Shaping a nanobody against a response regulator

How can one small protein cover exposed hydrophobic side chains while also satisfying the charged and polar groups among them? That is the problem posed by this patch of helices and loops on a response regulator from Falsiroseomonas. The effects described here, structures and outcomes alike, are computed predictions and may not match real binding.

The target, possibly one domain of the protein: MQARRQSAPEVFRLDITAPPQRPARAERRPRHDEHPARTVLVVEDETLSAMAMAETLEQSGFHVSGMAGSETEALQLAAAAPPAFAVVDIKLGHGGNGLNVGRVLTQRGVTVLYASAYGPGFRQEMEDSGGRACLQKPFAVADLPGALEALEQLGRGQAPRAWPPGFHLFVD

The starting nanobody: QLQLVESGGGLVQAGGSLRLSCTASGSVLVMGWFRQGPGKEREFVAYISWRSGRTYYADSVKGRFTISRDNAKNTLYLQMNSLKSEDTAVYYCAALLPESVDSHVWGKGTRVTVSS

Predicted starting complex, target first:
């Protein structure tokens, strides 16, 4: 019986202004993960943005398990089909807060990438929620797969070879 | 500056058809149709990916509406068949630009009125 998926955060630190410093470390024993590999939940209240993200991710070999425009919808979809990753916009319509989604998903073992217009002063809130990284807006939708690939490599105990502009990895 | 120009709205009897058009003045990643009925919030109608041609529809319009594109004319279409009074709305064309996940542009809208 083989492991279905590997999803563990990497513990080494990255300098956000430089390329990855270290080659992949010695392989850690893979975690058993209840989430299918390369599955992604997109949490974004702007419909065209969510659909463009989903298509772009699928063209890059990810599988979008759902698109949610609200906190309630995101949590319902994640419960029905737990993803390996989530891309979560911090601002959601009708006063929704993506940090609330990120907290719950992180507790369930989902690797959370935030999409955020906020500056460094909001970083602490994203880290405290357990989110793994953010893409700082503005970013092109085309950069999204590279951000998730970096997180995927970190989860395998490997140093990412590259990451897109505006990608900020959270330590600890 | 990207501009979106809609046309094709009008008055039509229930059960009838209309075809909406929207021409973009520049490059887009995706385009879609939204609508806002009287006293309602704006809602999604249909979306098409400009590169792949993949389509998505709101449940309320599946089987009655068809979204399509003409890449040579940079034009989006919405064929609306079997129209109902509930389809009465201002229909908006919208596009996402390549520059950013939030680079949205909206048309001014075209009114569709379905009489019973």
């Amino acid at each position: 019986m083989q492991a279905r998926r590997q999803s563990a955060p990497e513990v080494f630190r990255l300098d956000i202004t430089a390329p990855p410093q270290r080659p992949a470390r010695a392989e850690r024993r893979p975690r058993h993960d209840e989430h299918p590999a390369r599955t992604v939940l997109v949490v974004e209240d702007e419909t065209l943005s969510a659909m463009a993200m989903a298509e772009t991710l699928e063209q890059s070999g990810f599988h979008v398990s759902g698109m949610a425009g609200s906190e309630t919808e995101a949590l319902q979809l994640a419960a029905a089909a737990p993803p390996a990753f989530a891309v979560v916009d911090i601002k959601l319509g009708h006063g929704g807060n993506g940090l609330n989604v990120g907290r719950v998903l992180t507790q369930r073992g989902v690797t959370v990438l935030y999409a955020s217009a906020y500056g460094p002063g909001f970083r602490q809130e994203m880290e405290d929620s357990g989110g793994r990284a953010c893409l700082q807006k503005p970013f092109a939708v085309a950069d999204l797969p590279g951000a998730l690939e970096a997180l995927e490599q970190l989860g395998r105990g490997q140093a990412p070879r590259a990451w897109p502009p505006g990608f900020h990895l959270f330590v600890d | 500056q990207l501009q979106l120009v809609e046309s094709g709205g009008g008055l039509v009897q229930a059960g009838g058809s209309l075809r909406l058009s929207c021409t973009a003045s520049g490059s887009v990643l995706v385009m879609g149709w939204f609508r806002q009925g009287p006293g309602k919030e704006r809602e999604f109608v249909a979306y098409i990916s400009w590169r792949s041609g993949r389509t998505y529809y709101a449940d309320s319009v599946k089987g009655r509406f068809t979204i399509s594109r003409d890449n040579a004319k940079n034009t989006l279409y919405l064929q609306m068949n079997s129209l109902k009074s509930e389809d009465t709305a201002v229909y908006y064309c919208a596009a996402l630009l390549p520059e950013s996940v939030d680079s949205h542009v909206w048309g001014k809208g075209t009114r569709v009125t379905v009489s019973s």

Numbering runs sequentially along each chain, not by an antibody scheme. Each variant is made from and compared with the working design, the best so far. All swaps are in the binder.

Does p.Leu29Phe/p.Arg51Thr/p.Arg54Tyr make this nanobody a better binder? Yes, it is predicted to, and it becomes the working design. Leu29 rests against target Val141, while the larger Phe29 also reaches target Ala52. Arg54 only grazes target Glu58, whereas Tyr54 lies against target Glu55. Position 51 has no lasting contact with either side chain. The pose shifts, bringing binder Tyr47 onto target Ala52 and binder Ser100 onto target Pro138. Broader hydrophobic coverage may help, though no single swap can be credited.

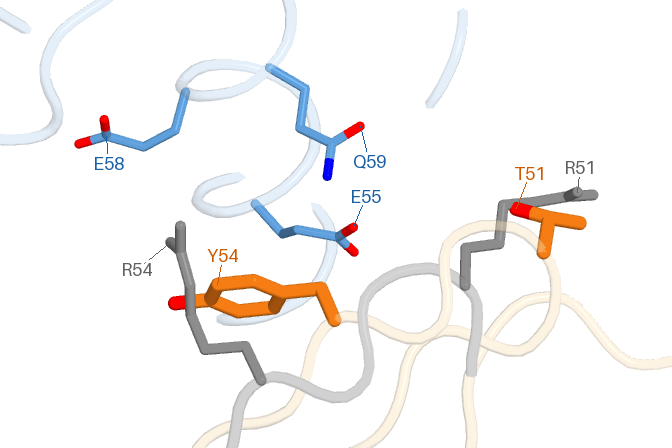
The p.Arg54Tyr and p.Arg51Thr swaps with target Glu55, Glu58 and Gln59, showing old side chains in gray, new ones in orange and target residues in blue. Only one of the repeated predictions is pictured each time, with dashes for its possible hydrogen bonds; the text goes by what most predictions agree on, which may be fewer bonds.

Which direction does binding move with p.Ser49Thr/p.Glu99Asp/p.Asp102Gly? Steeply downward in the prediction, and no reliable pose emerges. In the working design, binder Ser49 hydrogen-bonds to target Glu55, binder Asp102 forms a salt bridge with target Lys137, and binder Glu99 is peripheral. Glycine cannot make that bridge and loosens the backbone, a plausible cost, but the other swaps may contribute.

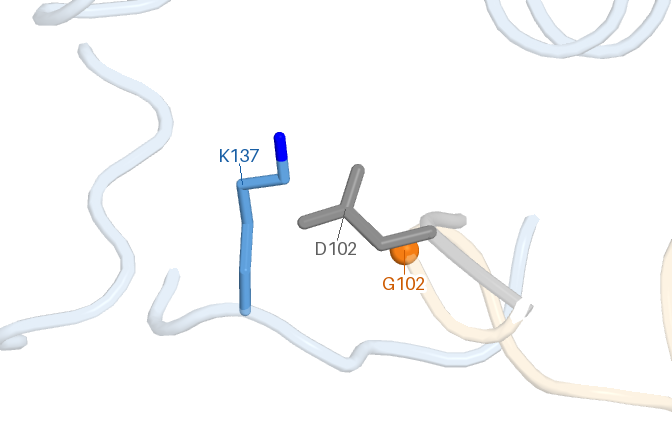
The p.Asp102Gly swap with target Lys137.

Suppose p.Leu96Val were present. Would the nanobody become a poorer binder? No, it is modelled as a better one, and the swap is kept. Leu96 touches target Leu48, while Val96 touches both Leu48 and Ala52. The binder resettles so that its Phe29 gains target Glu55, Thr56 and Gln59, although its Val30 and Tyr47 leave target Leu48, and Tyr47 also leaves Ala52. The shorter side chain probably allows a snugger overall seating.

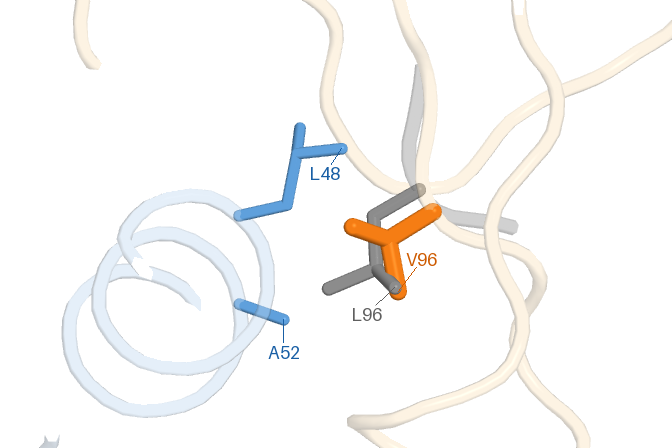
The p.Leu96Val swap with target Leu48 and Ala52, the old binder laid onto the new pose.

Does p.Phe29Tyr/p.Met31Val improve complementarity at the interface? No, predicted binding worsens. Tyr29 keeps most of the ring's packing and adds hydrogen bonds to target Gln59 and the backbone of target Thr56. Val31 gives up methionine's faint touch on target Met51. As the pose moves, binder Ala94 and Trp106 lose target Leu48, and binder Val101 loses target Ala52. New hydrogen bonds replace bonds to water, so they may not repay the lost packing.

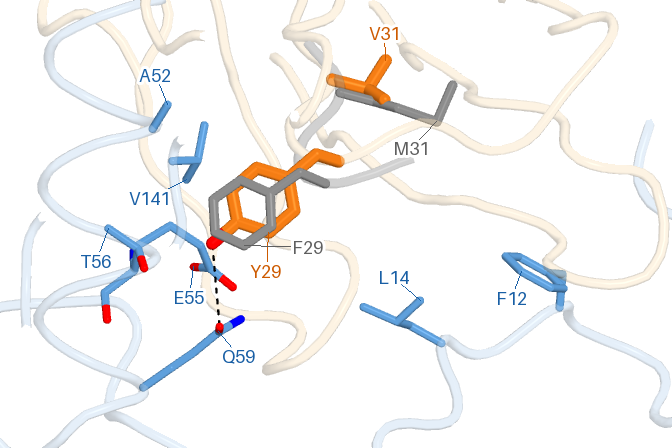
The p.Phe29Tyr and p.Met31Val swaps with target residues including Ala52, Thr56, Gln59 and Val141.

Does the p.Val30Lys/p.Glu99Met variant still hold onto the target as well as before? No, it is expected to hold on far less well, and its placement is uncertain. Val30 nestles against target Met51, Ala52 and Glu55, while Glu99 only skims target Phe139 and Ala140. A long, charged lysine probably suits valine's compact, largely nonpolar spot poorly, even with a glutamate nearby.

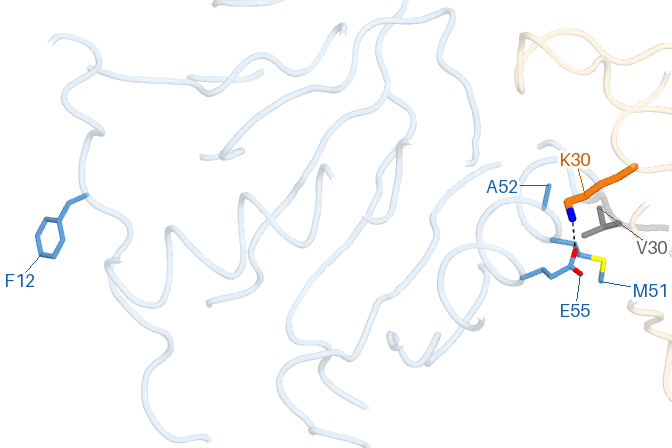
The p.Val30Lys swap with target Phe12, Met51, Ala52 and Glu55.

Does p.Ser27Asp/p.Gly32Asp/p.Tyr56Trp make a better binder? No, a worse one by prediction. Position 27 has no stable contact before or after. In a shifted pose, Trp56 meets target Ile16, where Tyr56 meets target Met67. Gly32 hardly reaches target Met51, but Asp32 presses on both it and target Leu48. Stripping water from a carboxylate beside these greasy side chains is a likely penalty.

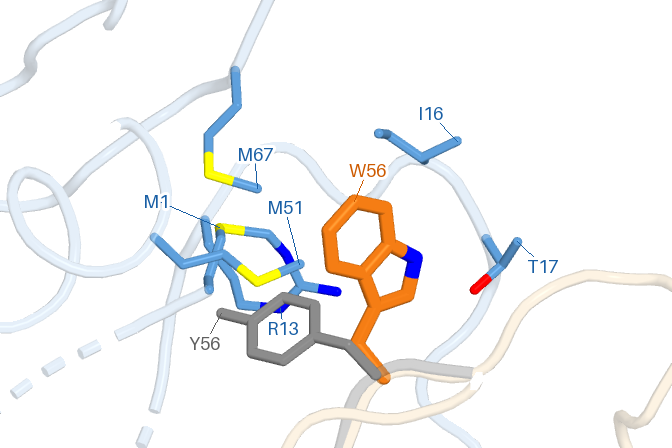
The p.Tyr56Trp swap with target residues including Ile16, Met51 and Met67, the old binder laid onto the new pose.

Which way does binding move with p.Phe29Leu/p.Ser52Thr/p.Glu99Asp? Far downward, as computed. Leu29 retains target Ala52 and Val141 but loses Glu55, Thr56 and Gln59. Thr52 drops serine's slight contact with target Glu58, and Asp99 stays marginal. The pose changes, breaking the backbone hydrogen bonds from binder Pro98 to target Val141 and from binder Val101 to target Phe139; Val101 also leaves target Ala52. Losing both the ring's reach and this backbone pairing could explain the fall.

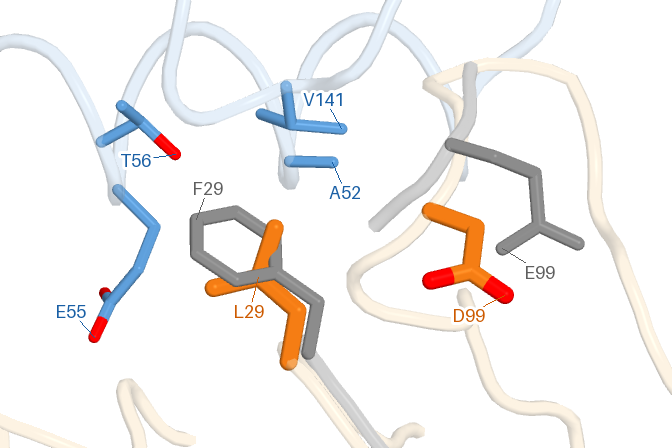
The p.Phe29Leu and p.Glu99Asp swaps with target Ala52, Glu55, Thr56 and Val141, the old binder laid onto the new pose.

Suppose the nanobody carried p.Thr51Arg/p.Val101Ser. Would it be a poorer binder? Yes, a much poorer one in the prediction. Val101 sits among target Ala52, Met53, Phe139 and Val141, and its backbone hydrogen-bonds to target Ser49 and Phe139. Ser101 keeps only the Val141 contact. Arg51 preserves a backbone bond to target Glu55 but loses threonine's side-chain bond. With the pose displaced, binder Phe29, Pro98 and Asp102 lose their links to target Gln59, Val141 and Ser49, respectively. Serine seems too small and polar for this hydrophobic patch, though Arg51 may share the blame.

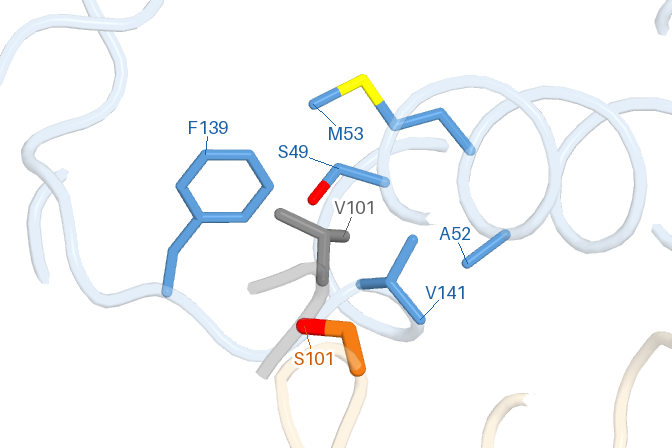
The p.Val101Ser swap with target Ser49, Ala52, Met53, Phe139 and Val141.

Does p.Asp102Ile improve the fit to the target? No, modelled binding worsens greatly, leaving no trustworthy pose. Asp102 pairs with target Lys137 and hydrogen-bonds to target Ser49, and isoleucine's side chain can do neither. Since this swap comes alone, it suggests that these polar links outweigh any repulsion between the aspartate and nearby target Glu44.

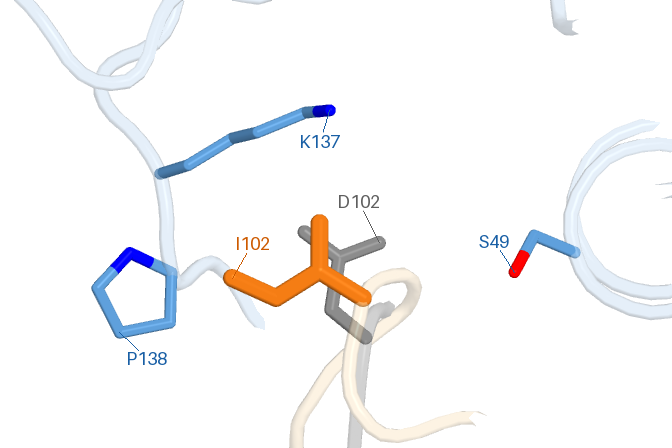
The p.Asp102Ile swap with target Ser49, Lys137 and Pro138.

Does the p.Val28Thr/p.Thr51Asn/p.Glu99Ile variant hold on as well as the working design? No, its predicted grip is weaker. Position 28 makes no regular contact either way. Asn51 keeps the backbone bond to target Glu55 and the contact with Gln59, but lacks threonine's side-chain bond to Glu55 and its packing against target Glu58. In the altered pose, Ile99 gains a backbone bond with target Ala140, apparently too little to compensate.

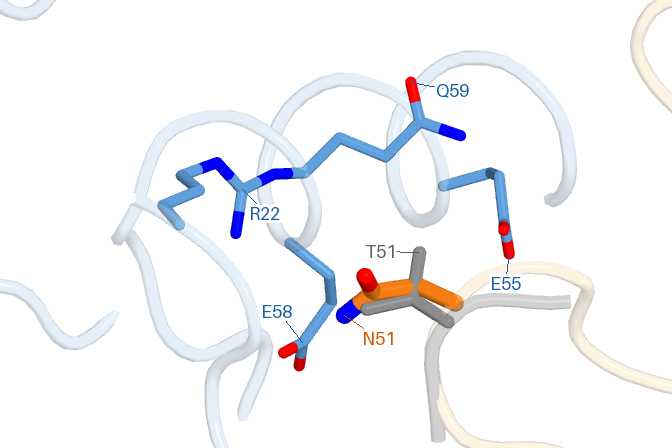
The p.Thr51Asn swap with target Arg22, Glu55, Glu58 and Gln59, the old binder laid onto the new pose.

Does p.Val28Met/p.Ser49Tyr/p.Ser100Ile make the nanobody a better binder? No, it is predicted to be far worse and cannot be placed with confidence. In the working design, Val28 has no settled partner and Ser100 only brushes target residues 138 to 141, but binder Ser49 hydrogen-bonds to target Glu55. Tyrosine carries its hydroxyl much farther out, so it may both break that bond and crowd the interface.

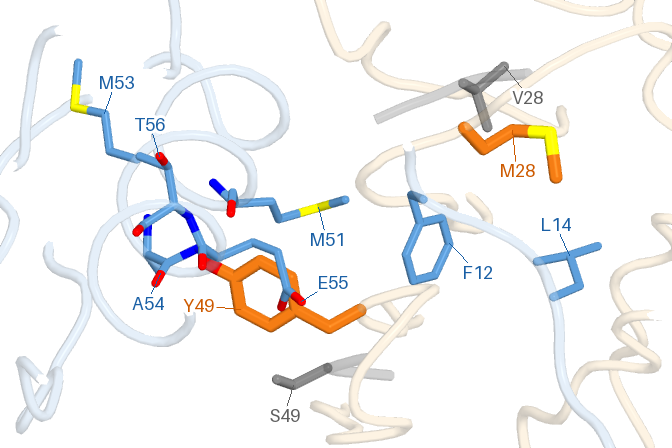
The p.Ser49Tyr and p.Val28Met swaps with target residues including Met51, Ala54 and Glu55, the variant laid onto the earlier pose.

In which direction does p.Trp50Arg/p.Tyr54Arg move binding? Upward in the prediction, and both swaps join the working design. Tyr54 by now has no steady partner, whereas the restored Arg54 forms a salt bridge with target Glu58. Position 50 bonds to target Glu55 through its backbone with either side chain. The pose adjusts, and binder Val101 loses target Ala52. Positive charge plausibly suits this acidic stretch, but Arg54 hardly reaches Glu58 in the starting design, so its value seems to depend on the pose.

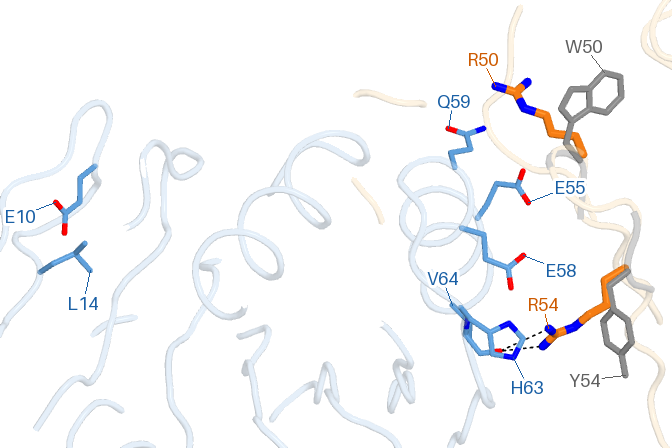
The p.Tyr54Arg and p.Trp50Arg swaps with target residues including Glu55, Glu58 and Gln59.

Suppose p.Ser49Asp/p.Leu97Thr were introduced. Would binding be poorer? Yes, it is expected to be. The pose shifts, with position 97 only grazing target Val141 before and after. Binder Ser49's hydrogen bond to target Glu55 gives way to an aspartate pressed against that glutamate, so repulsion between like charges is the likeliest cause.

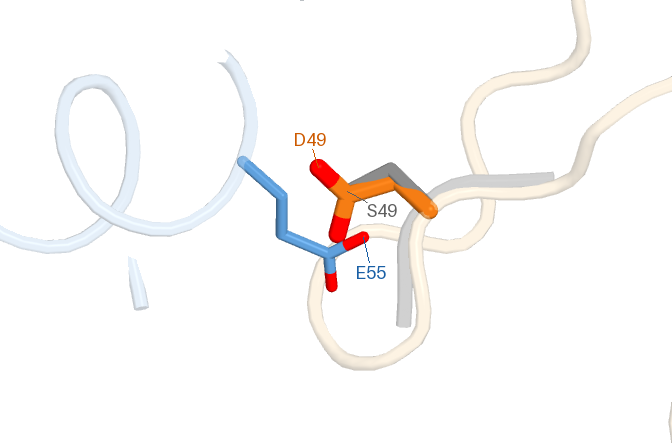
The p.Ser49Asp swap with target Glu55, the old binder laid onto the new pose.

Does p.Tyr47Arg/p.Pro98Ile improve complementarity? No, computed binding worsens sharply, with no dependable pose to inspect. Tyr47 both covers target Met51 and hydrogen-bonds to target Glu55, while Pro98 pairs with the backbone of target Val141. Arginine lacks the aromatic ring and isoleucine lacks proline's rigidity, and either loss could unsettle the interface.

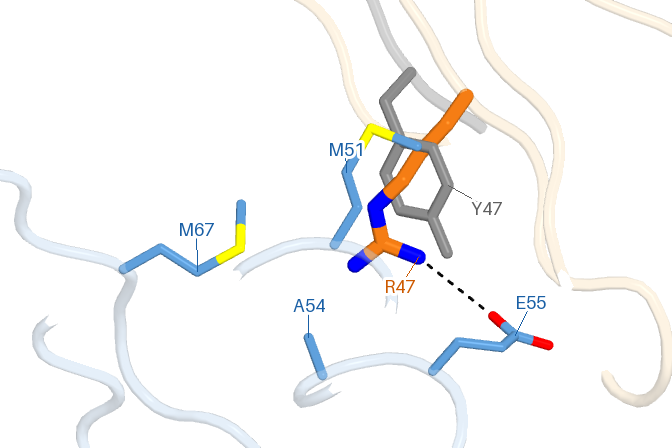
The p.Tyr47Arg swap with target Met51, Ala54, Glu55 and Met67.

Does the p.Gly32Asp/p.Tyr47Asn/p.Arg54Tyr variant still hold the target as firmly? No, less firmly, as modelled. Asp32 sets a charge against target Leu48. Asn47 still touches target Met51 but loses the bond to Glu55, and Tyr54 trades the salt bridge with target Glu58 for contact with target Arg22. In the new pose, binder Tyr56 gains target Met51, while binder Val101 loses its backbone bond with target Phe139. Several costs probably add up.

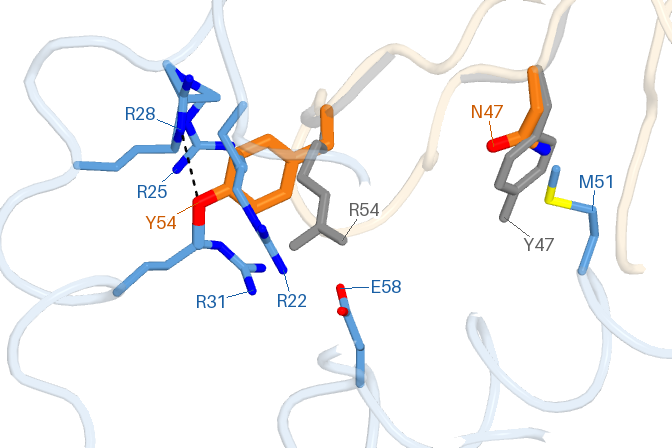
The p.Arg54Tyr and p.Tyr47Asn swaps with target residues including Arg22, Met51 and Glu58, the old binder laid onto the new pose.

Which design comes out best overall? It is the starting nanobody with p.Leu29Phe/p.Trp50Arg/p.Arg51Thr/p.Leu96Val, position 54 having returned to arginine. It is predicted to bind far better than the start, with a confidently modelled interface.

Its sequence: QLQLVESGGGLVQAGGSLRLSCTASGSVFVMGWFRQGPGKEREFVAYISRTSGRTYYADSVKGRFTISRDNAKNTLYLQMNSLKSEDTAVYYCAAVLPESVDSHVWGKGTRVTVSS

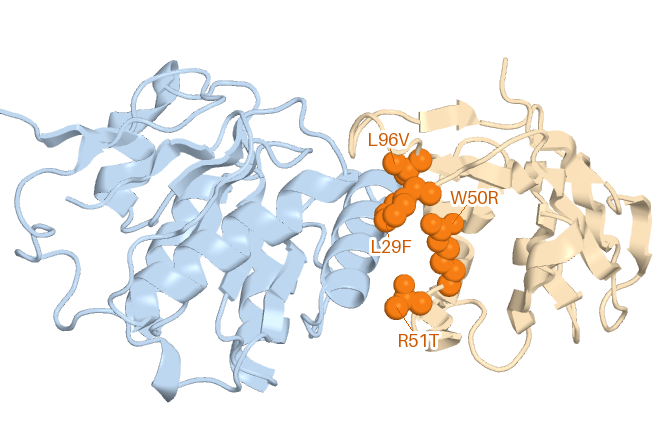
The whole final complex, with the target pale blue, the binder pale orange and side chains that differ from the start as orange spheres.

What does this target want from a binder? The predictions favor well-sized hydrophobic side chains: binder Phe29 spanning target Ala52, Thr56 and Val141, and compact valines at 30, 96 and 101 covering target Leu48, Met51, Ala52, Met53 and Phe139. They also favor a loop that lets binder Pro98 and Val101 pair with the target's backbone. Among polar groups, they favor the hydroxyls of binder Tyr47, Ser49 and Thr51 around target Glu55, binder Asp102 facing target Lys137 and, in the final pose, binder Arg54 facing target Glu58.

The predictions argue against charge at binder positions 30 and 32, bulk or acidity at 49, a small polar residue at 101 and loss of the carboxylate at 102. Only positions 96 and 102 are tested alone, so the other preferences are inferred from combined swaps and their contacts.